Binder lessons from a nanobody against a ribosomal protein

The target is 30S ribosomal protein S20 from Mycoplasmoides.
Target sequence: MANIKSNAKSAERARAARTVHKAEKSYLRNRIKEAKATGNSDKVNLAFKALDSKASKGLIKKSTANRLKSRLAKHVNKMNSPQNNNQ
Starting nanobody, numbered sequentially along the chain: QVQLQESGGGLVQPGGSLRLSCAASGSDIRDVTVGWYRQAPGKQREPVAISDFDGGTEYAEPVKGRFTISRDNAQNKVYLQMNSLKPEDTAVYYCWLNDIIVLLESWGQGTQVTVSS

Here is the predicted structure of the unmutated complex.
């Protein structure tokens, strides 16, 4: 939720602490969260693009991006399985 | 399930050093965010150091330059090197793991660090 903003120094320290707690609170985390919550192929594709973007920028190894994409796809496929149709 | 086991805590004099270790099981730390939190008596648990799965690290301001988080992916372990320790670093230190893919958060049992002369 919203941070306390009336005390700039206190707010800066509080923001930094939440940032450390949520070190991966980037665009990528939200895309993965939405993909898992919905099982929607459009959301999965956005998560894949975010992972590929980090890999092309050298921020993560390509092998890491590929492993995360495979794990996400596997998890989403379980959600969308006809035999395990929990929608 | 994922289990985290801390070790390396103890009693140390101001200015001293300790290395905390966290052994993870049930999860491959290569693909997850890991970190260390601490809780001093009468205070809320607070983040200390985070190592993101993408190689990024973040440190709480009071420990920057003194603490270093690291990983040993082959042994599936996370470390916290704590140098130039101060009495205000006295706390129970917890290993923490967050798996972004399965949205899983796990905590260790904690290890006591006491900095006192």
């Amino acid at each position: 939720m919203a941070n306390i903003k009336s005390n700039a120094k206190s707010a800066e320290r509080a923001r930094a602490a939440r940032t450390v707690h949520k070190a991966e609170k980037s665009y990528l985390r939200n895309r993965i969260k939405e993909a898992k919550a919905t099982g929607n192929s459009d959301k999965v594709n956005l998560a894949f693009k975010a992972l590929d973007s980090k890999a092309s920028k050298g921020l993560i190894k390509k092998s890491t991006a590929n492993r995360l994409k495979s794990r996400l796809a596997k998890h989403v496929n379980k959600m969308n399985s006809p035999q395990n149709n929990n929608q | 399930q994922v289990q985290l086991q801390e070790s390396g805590g103890g009693l140390v004099q101001p200015g001293g050093s300790l290395r905390l270790s966290c052994a993870a099981s049930g999860s491959d730390i290569r693909d997850v965010t890991v970190g260390w939190y601490r809780q001093a008596p009468g205070k809320q648990r607070e983040p200390v150091a985070i190592s993101d799965f993408d190689g990024g690290t973040e440190y709480a301001e009071p420990v920057k330059g003194r603490f270093t988080i690291s990983r040993d992916n082959a042994q599936n372990k996370v470390y916290l090197q704590m140098n130039s320790l101060k009495p205000e670093d006295t706390a129970v230190y917890y290993c923490w793991l967050n798996d972004i893919i399965v949205l899983l958060e796990s905590w260790g049992q904690g290890t006591q660090v006491t900095v006192s002369s």
Every structure and every verdict on binding here comes out of computation; nothing was measured at the bench.

Q: True or false: the T33S mutant, altered in CDR1, is predicted to outperform the working design in binding the target.

A: False, the two are predicted to tie. T33 has no steady contact with the target in the starting model, and neither does S33, although the modelled pose shifts. Serine keeps the hydroxyl and loses only a methyl group, so a small effect is plausible. The working design keeps T33.

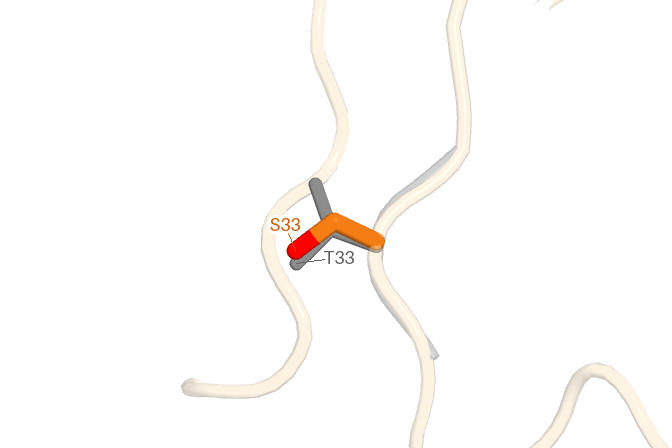
T33S, with the old side chain in gray and the new one in orange; target residues, blue in these close-ups, are too far away to be drawn here. Dashes in these pictures mark polar contacts in a single prediction; only those that persist from model to model count as bonds in the text.

Q: Would you expect D54G, a substitution in CDR2, to destabilise the binder–target complex?

A: No, the complex is predicted to be stabilised. D54 only grazes the target's K54, L59 and I60, and G54 still brushes L59 and I60. Perhaps the acid gained little beside those two nonpolar residues, but the contacts give no firm explanation: the pose shifts, and I100 picks up L28 while I101 loses I32. G54 joins the working design.

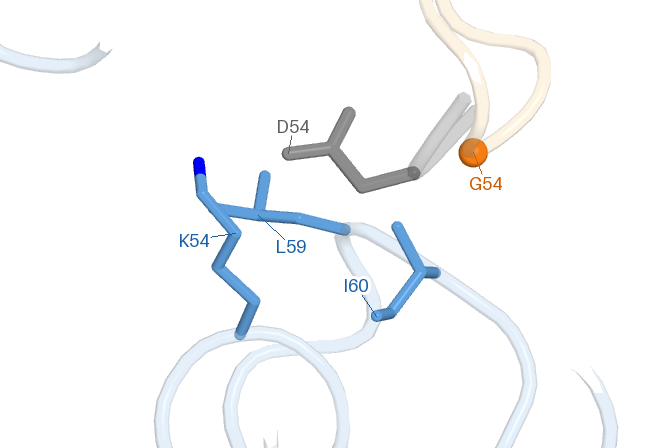
D54G in close-up, with the target's K54, L59 and I60.

Q: Does D31L, in CDR1, strengthen how the binder holds onto the target?

A: No, predicted binding gets far weaker. In the working design D31 forms a salt bridge with the target's R67 and rests against R67 and L68. With L31, the modelling settles on no reliable placement, so there are no new contacts to compare. The likely reason is charge: leucine cannot pair with an arginine as an acid does. D31 stays.

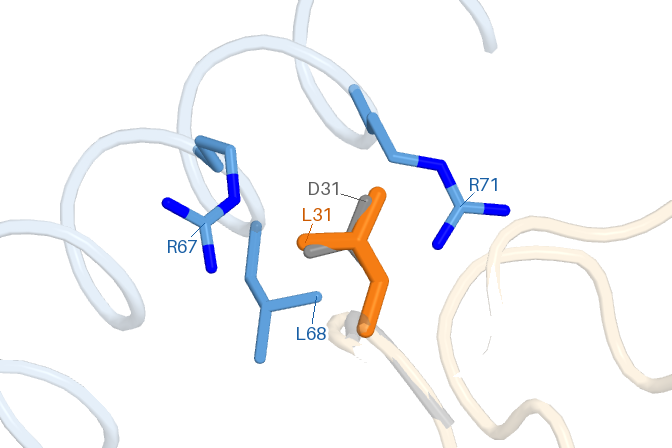
D31L in close-up, laid onto the earlier pose, with the target's R67, L68 and R71.

Q: Does N98D, in CDR3, compromise binding relative to the working design?

A: No, it's a predicted improvement. N98 has no steady contact with the target, whereas D98 forms a salt bridge with the target's R29. Asparagine and aspartate are nearly the same size, so the new negative charge is the probable source of the gain. The working design now carries D98 alongside G54.

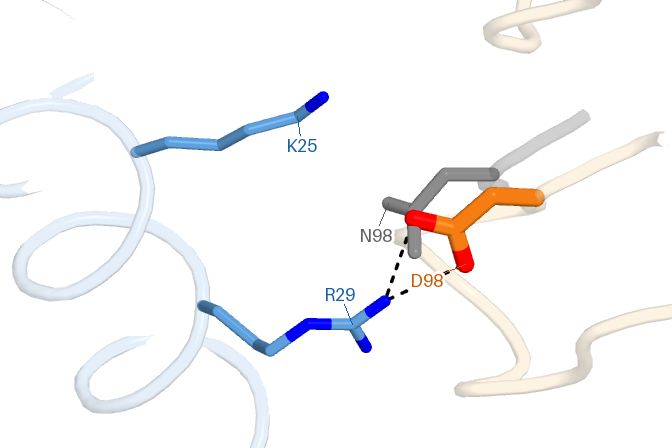
N98D in close-up, with the target's K25 and R29.

Q: Before I put L103G, another CDR3 substitution, on the order sheet, tell me: does it hurt predicted binding to the target?

A: Yes, predicted binding suffers badly. L103 lies against the target's R29 and K33, while G103 has only a light touch on K36, and the whole pose shifts. Glycine has no side chain to cover those residues, which probably accounts for much of the loss. L103 stays in the working design.

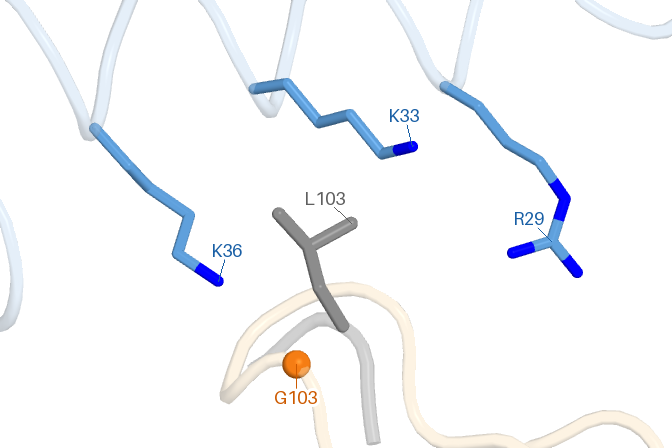
L103G in close-up, with the target's R29, K33 and K36.

Q: True or false: the I100Q mutant, changed in CDR3, is predicted to outperform the working design in binding the target.

A: False, it is predicted to underperform by a wide margin. I100 nestles against the target's L28, R29 and I32; Q100 makes only slight contact with K25, L28 and I32. D31 gains contact with R71 and V102 with H75, but I101 loses its backbone hydrogen bond to K36. A polar amide is probably a poor replacement for a greasy side chain beside L28 and I32. I100 stays.

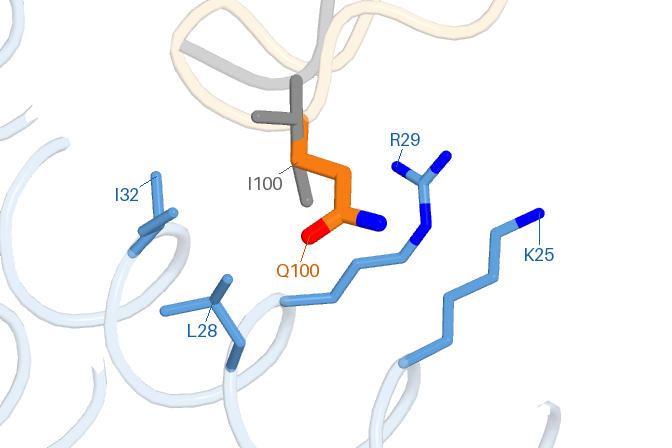
I100Q in close-up, with the target's K25, L28, R29 and I32.

Q: Would you expect D99Q, also in CDR3, to destabilise the binder–target complex?

A: Yes, the complex is predicted to be strongly destabilised. D99 holds a salt bridge with the target's R71. Glutamine carries no charge, so it cannot keep that pairing, and this probably matters here. The model finds no dependable pose for the mutant, so its contacts can't be read. D99 stays in the working design.

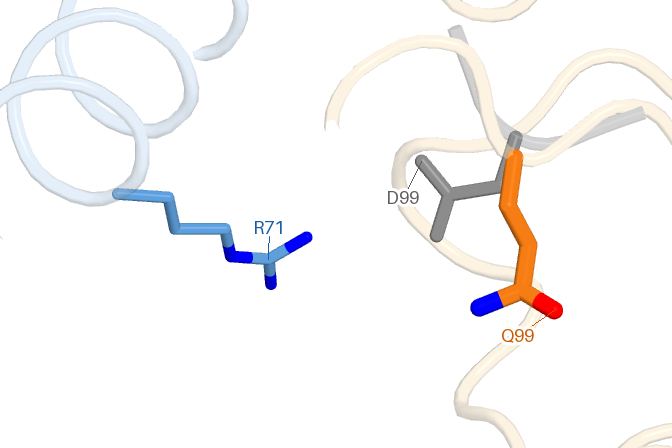
D99Q in close-up, with the target's R71.

Q: Does V102A, in CDR3, strengthen how the binder holds onto the target?

A: Yes, it is predicted to strengthen binding. V102 has only glancing contact with the target's K36, R71 and H75. At A102, the binder's backbone forms a hydrogen bond to K36. Alanine is smaller than valine, which may let the loop sit more comfortably, though that is an inference from one substitution. A102 joins G54 and D98 in the working design.

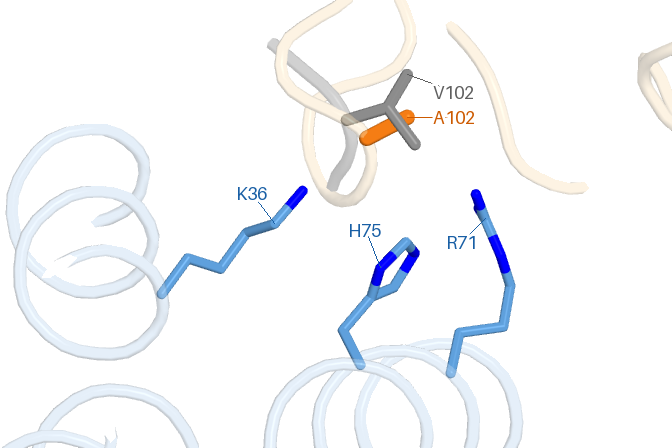
V102A in close-up, with the target's K36, R71 and H75.

Q: Does I100E, back in the middle of CDR3, compromise binding relative to the working design?

A: Yes, it is predicted to compromise it severely. I100 sits snugly against the target's L28, R29 and I32. E100 stays near these residues and K25, but only lightly, and no salt bridge appears despite the basic neighbours. Putting a charge beside L28 and I32 probably costs more than it returns. The working design holds on to I100.

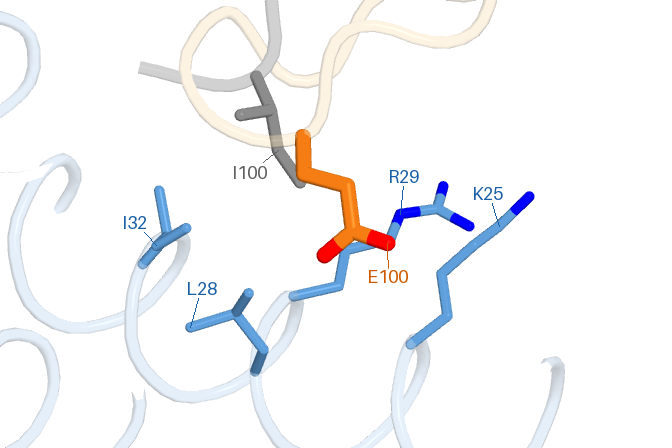
I100E in close-up, with the target's K25, L28, R29 and I32.

Q: Before I put G54H, in CDR2, on the order sheet, tell me: does it hurt predicted binding to the target?

A: Yes, predicted binding suffers badly. G54 just brushes the target's L59 and I60. H54 makes fuller contact, resting against H21 and I60, yet R30 loses its contact with R67. More contact at one position need not mean a better complex; the bulky ring may be disturbing its surroundings. G54 stays for now.

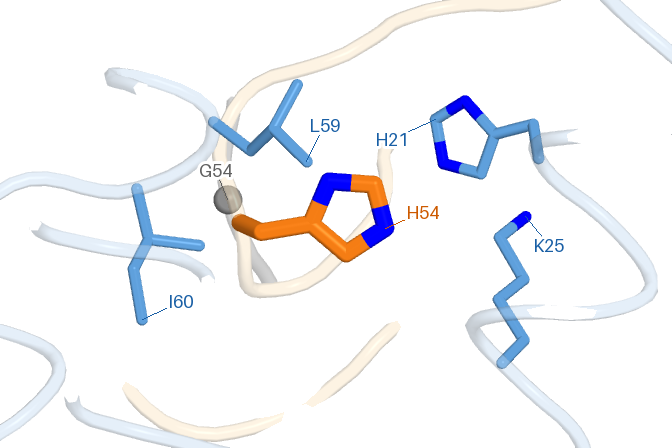
G54H in close-up, with the target's H21, K25, L59 and I60.

Q: True or false: the D99E mutant, altered in CDR3, is predicted to outperform the working design in binding the target.

A: False, it is predicted to underperform. The salt bridge with the target's R71 survives, and F53 gains contact with L28, but I100 no longer rests against R29. Glutamate has the same charge as aspartate on a longer side chain, so length may be the problem: keeping the salt bridge is not enough by itself. D99 stays in the working design.

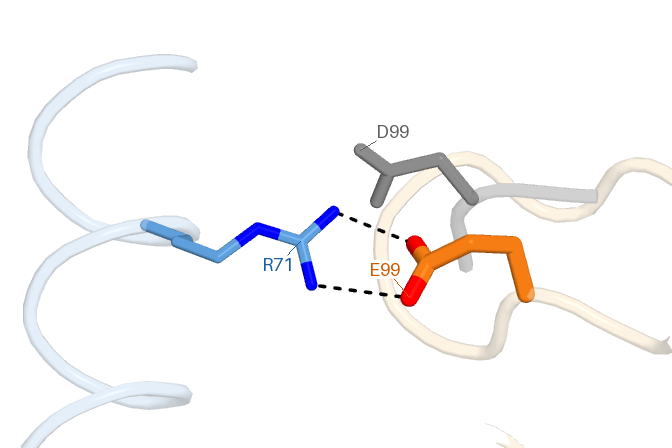
D99E in close-up, with the target's R71.

Q: Would you expect R30K, in CDR1, to destabilise the binder–target complex?

A: No, predicted stability stays about the same. Both R30 and K30 lie against the target's R67, and both put a positive charge near another positive charge. Since lysine is also long and basic, it is reasonable that little changes. The working design keeps R30.

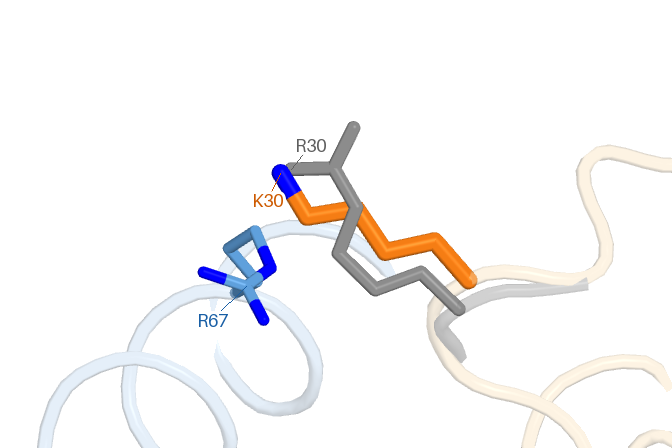
R30K in close-up, with the target's R67.

Q: Does G54N, in CDR2, strengthen how the binder holds onto the target?

A: Yes, it is predicted to strengthen binding. G54 only skims the target's L59 and I60. N54 lies against V20 and I60, its side chain hydrogen-bonds to T64 and to the backbone of K61, and its own backbone also hydrogen-bonds to K61. Nearby, T33 gains a hydrogen bond to K25, while D52 settles against T19 and hydrogen-bonds to the backbone of V20. A compact, polar amide probably suits this mixed patch. N54 replaces G54 in the working design, alongside D98 and A102.

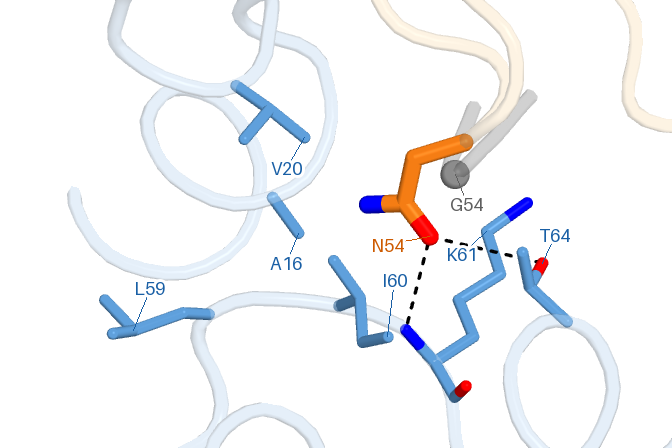
G54N in close-up, with the target's A16, V20, L59, I60, K61 and T64.

Q: Does D98Y, in CDR3, compromise binding relative to the working design?

A: Yes, it is predicted to compromise it severely. D98 forms salt bridges with the target's K25 and R29; Y98 has only faint contact with R29. The pose shifts, and the T33 and D52 contacts with K25, T19 and V20 disappear. Tyrosine lacks the negative charge that pairs with these basic residues, a likely part of the loss. D98 stays.

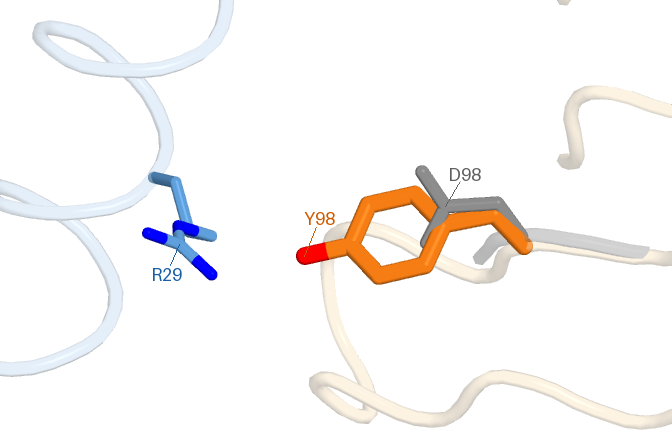
D98Y in close-up, the old binder laid onto the new pose, with the target's R29.

Q: Before I put D52E, in CDR2, on the order sheet, tell me: does it hurt predicted binding to the target?

A: Yes, predicted binding suffers badly. D52 rests against the target's T19 and hydrogen-bonds to the backbone of V20. E52 instead forms a salt bridge with K25, but T33 loses its hydrogen bond to K25, and F53 loses contact with both V20 and K25. The charge is unchanged, so the extra length is the likelier culprit. D52 stays in the working design.

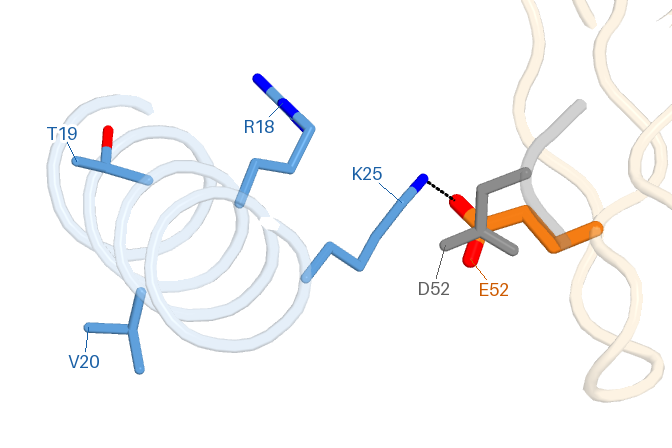
D52E in close-up, with the target's R18, T19, V20 and K25.

Q: True or false: the G56T mutant, changed in CDR2, is predicted to outperform the working design in binding the target.

A: False, it is predicted to fall far short. G56 lightly meets the target's A17, R18 and T19, whereas T56 has no steady contact. The pose shifts, and the contacts of T33 with K25 and of D52 with T19 and V20 are lost. The added side chain may be too bulky for this close approach. G56 stays.

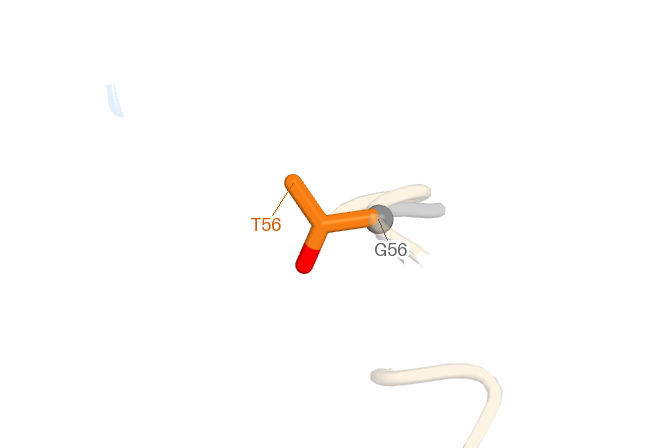
G56T in close-up, the old binder laid onto the new pose, with no target residue near enough to be drawn.

Q: Would you expect T33H, in CDR1, to destabilise the binder–target complex?

A: Yes, the complex is predicted to be strongly destabilised. T33 now hydrogen-bonds to the target's K25, but H33 only lightly meets H21. The pose shifts: N54 gains a hydrogen bond to the backbone of L59, while D52 loses T19 and V20, and F53 loses V20. Histidine's larger ring may not fit where a small side chain does. T33 stays in the working design.

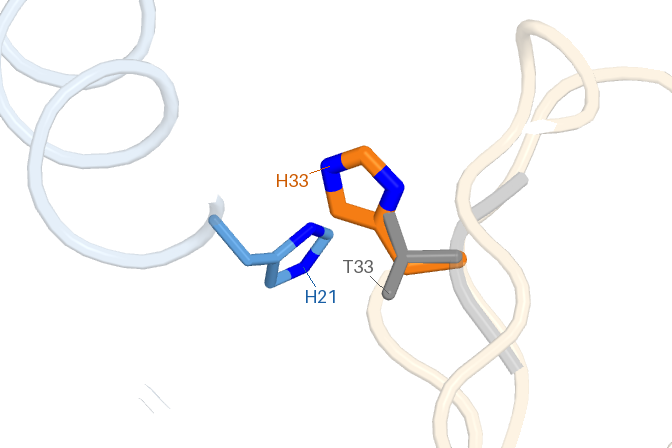
T33H in close-up, the old binder laid onto the new pose, with the target's H21.

Q: Does E58S, in CDR2, strengthen how the binder holds onto the target?

A: No, predicted binding gets weaker. E58 hydrogen-bonds to the target's T19, and S58 has no steady contact. Two other hydrogen bonds vanish as well: N54 to T64, and the backbone pairing between T57 and A17. Serine is much shorter and probably cannot reach as glutamate does. E58 stays.

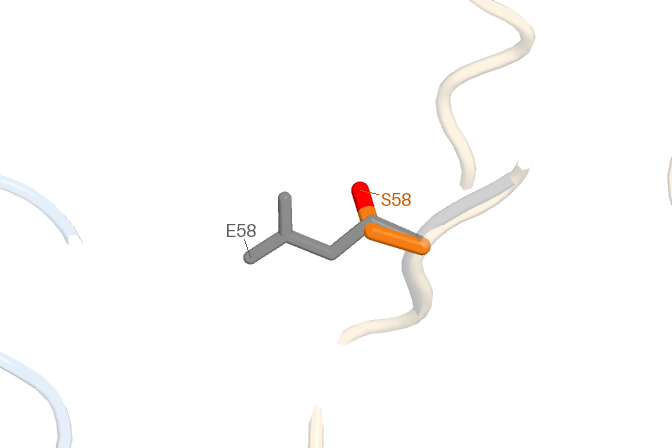
E58S in close-up, the old binder laid onto the new pose, with no target residue near enough to be drawn.

Q: Does L103V, in CDR3, compromise binding relative to the working design?

A: Yes, it is predicted to compromise it severely. L103 lies against the target's K33 and K36. V103 is still nonpolar but shorter, so it may cover them less well; with no trustworthy pose for the mutant, the contacts can't confirm that. L103 stays.

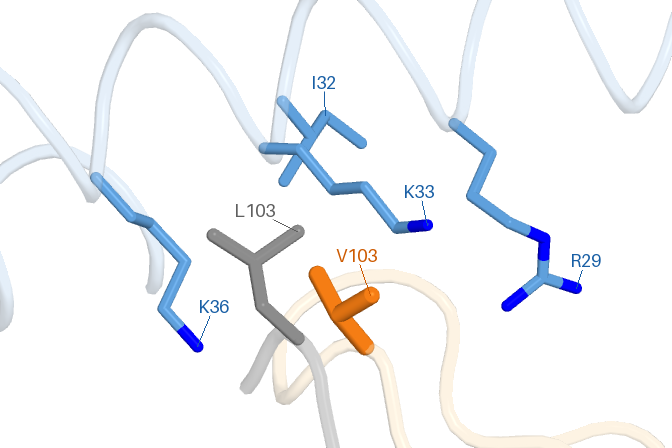
L103V in close-up, with the target's R29, I32, K33 and K36.

The working design at this point is the overall best. It differs from the starting nanobody by D54N, N98D and V102A, and is predicted to bind far better.
Final design: QVQLQESGGGLVQPGGSLRLSCAASGSDIRDVTVGWYRQAPGKQREPVAISDFNGGTEYAEPVKGRFTISRDNAQNKVYLQMNSLKPEDTAVYYCWLDDIIALLESWGQGTQVTVSS

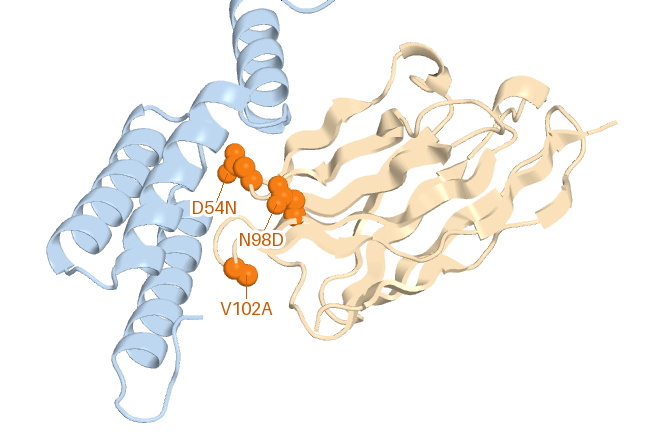
The whole final complex, with the target in pale blue, the binder in pale orange, and the side chains that differ from the start as orange spheres.

So what does this target want from a binder? The predictions favor acids facing its basic residues: D31 toward R67, D98 toward K25 and R29, and D99 toward R71. Substitutions that remove the charge at any of these positions are predicted to be costly. Charge is not the whole story, though, because the longer glutamate does worse at both 99 and 52.

Between the basic residues, the target offers nonpolar surface. The predictions favor isoleucine at 100, against L28 and I32, and disfavor a polar or charged replacement. They favor leucine at 103, beside K33 and K36; both smaller side chains tried there fare far worse. F53 and I101 also make broad nonpolar contacts in the final model, but neither was varied, so their importance is untested.

The CDR2 side of the interface appears to reward close fit and hydrogen bonding. At 54, asparagine is favored over glycine, and glycine over both aspartate and histidine. E58 is favored for its reach to T19. G56 is best left without a side chain, judging by the single replacement tried. In CDR1, position 33 accepts threonine or serine but not histidine, though serine was tried in an earlier version of the design. Position 30 tolerates either arginine or lysine.

Alanine is favored over valine at 102, for reasons less certain than the result. What to avoid, then, is losing the acids, putting polar groups at 100, trimming L103, or adding bulk at 33 and 56. Watch the neighbours too: several substitutions that make a new contact are still predicted to weaken the complex as a whole.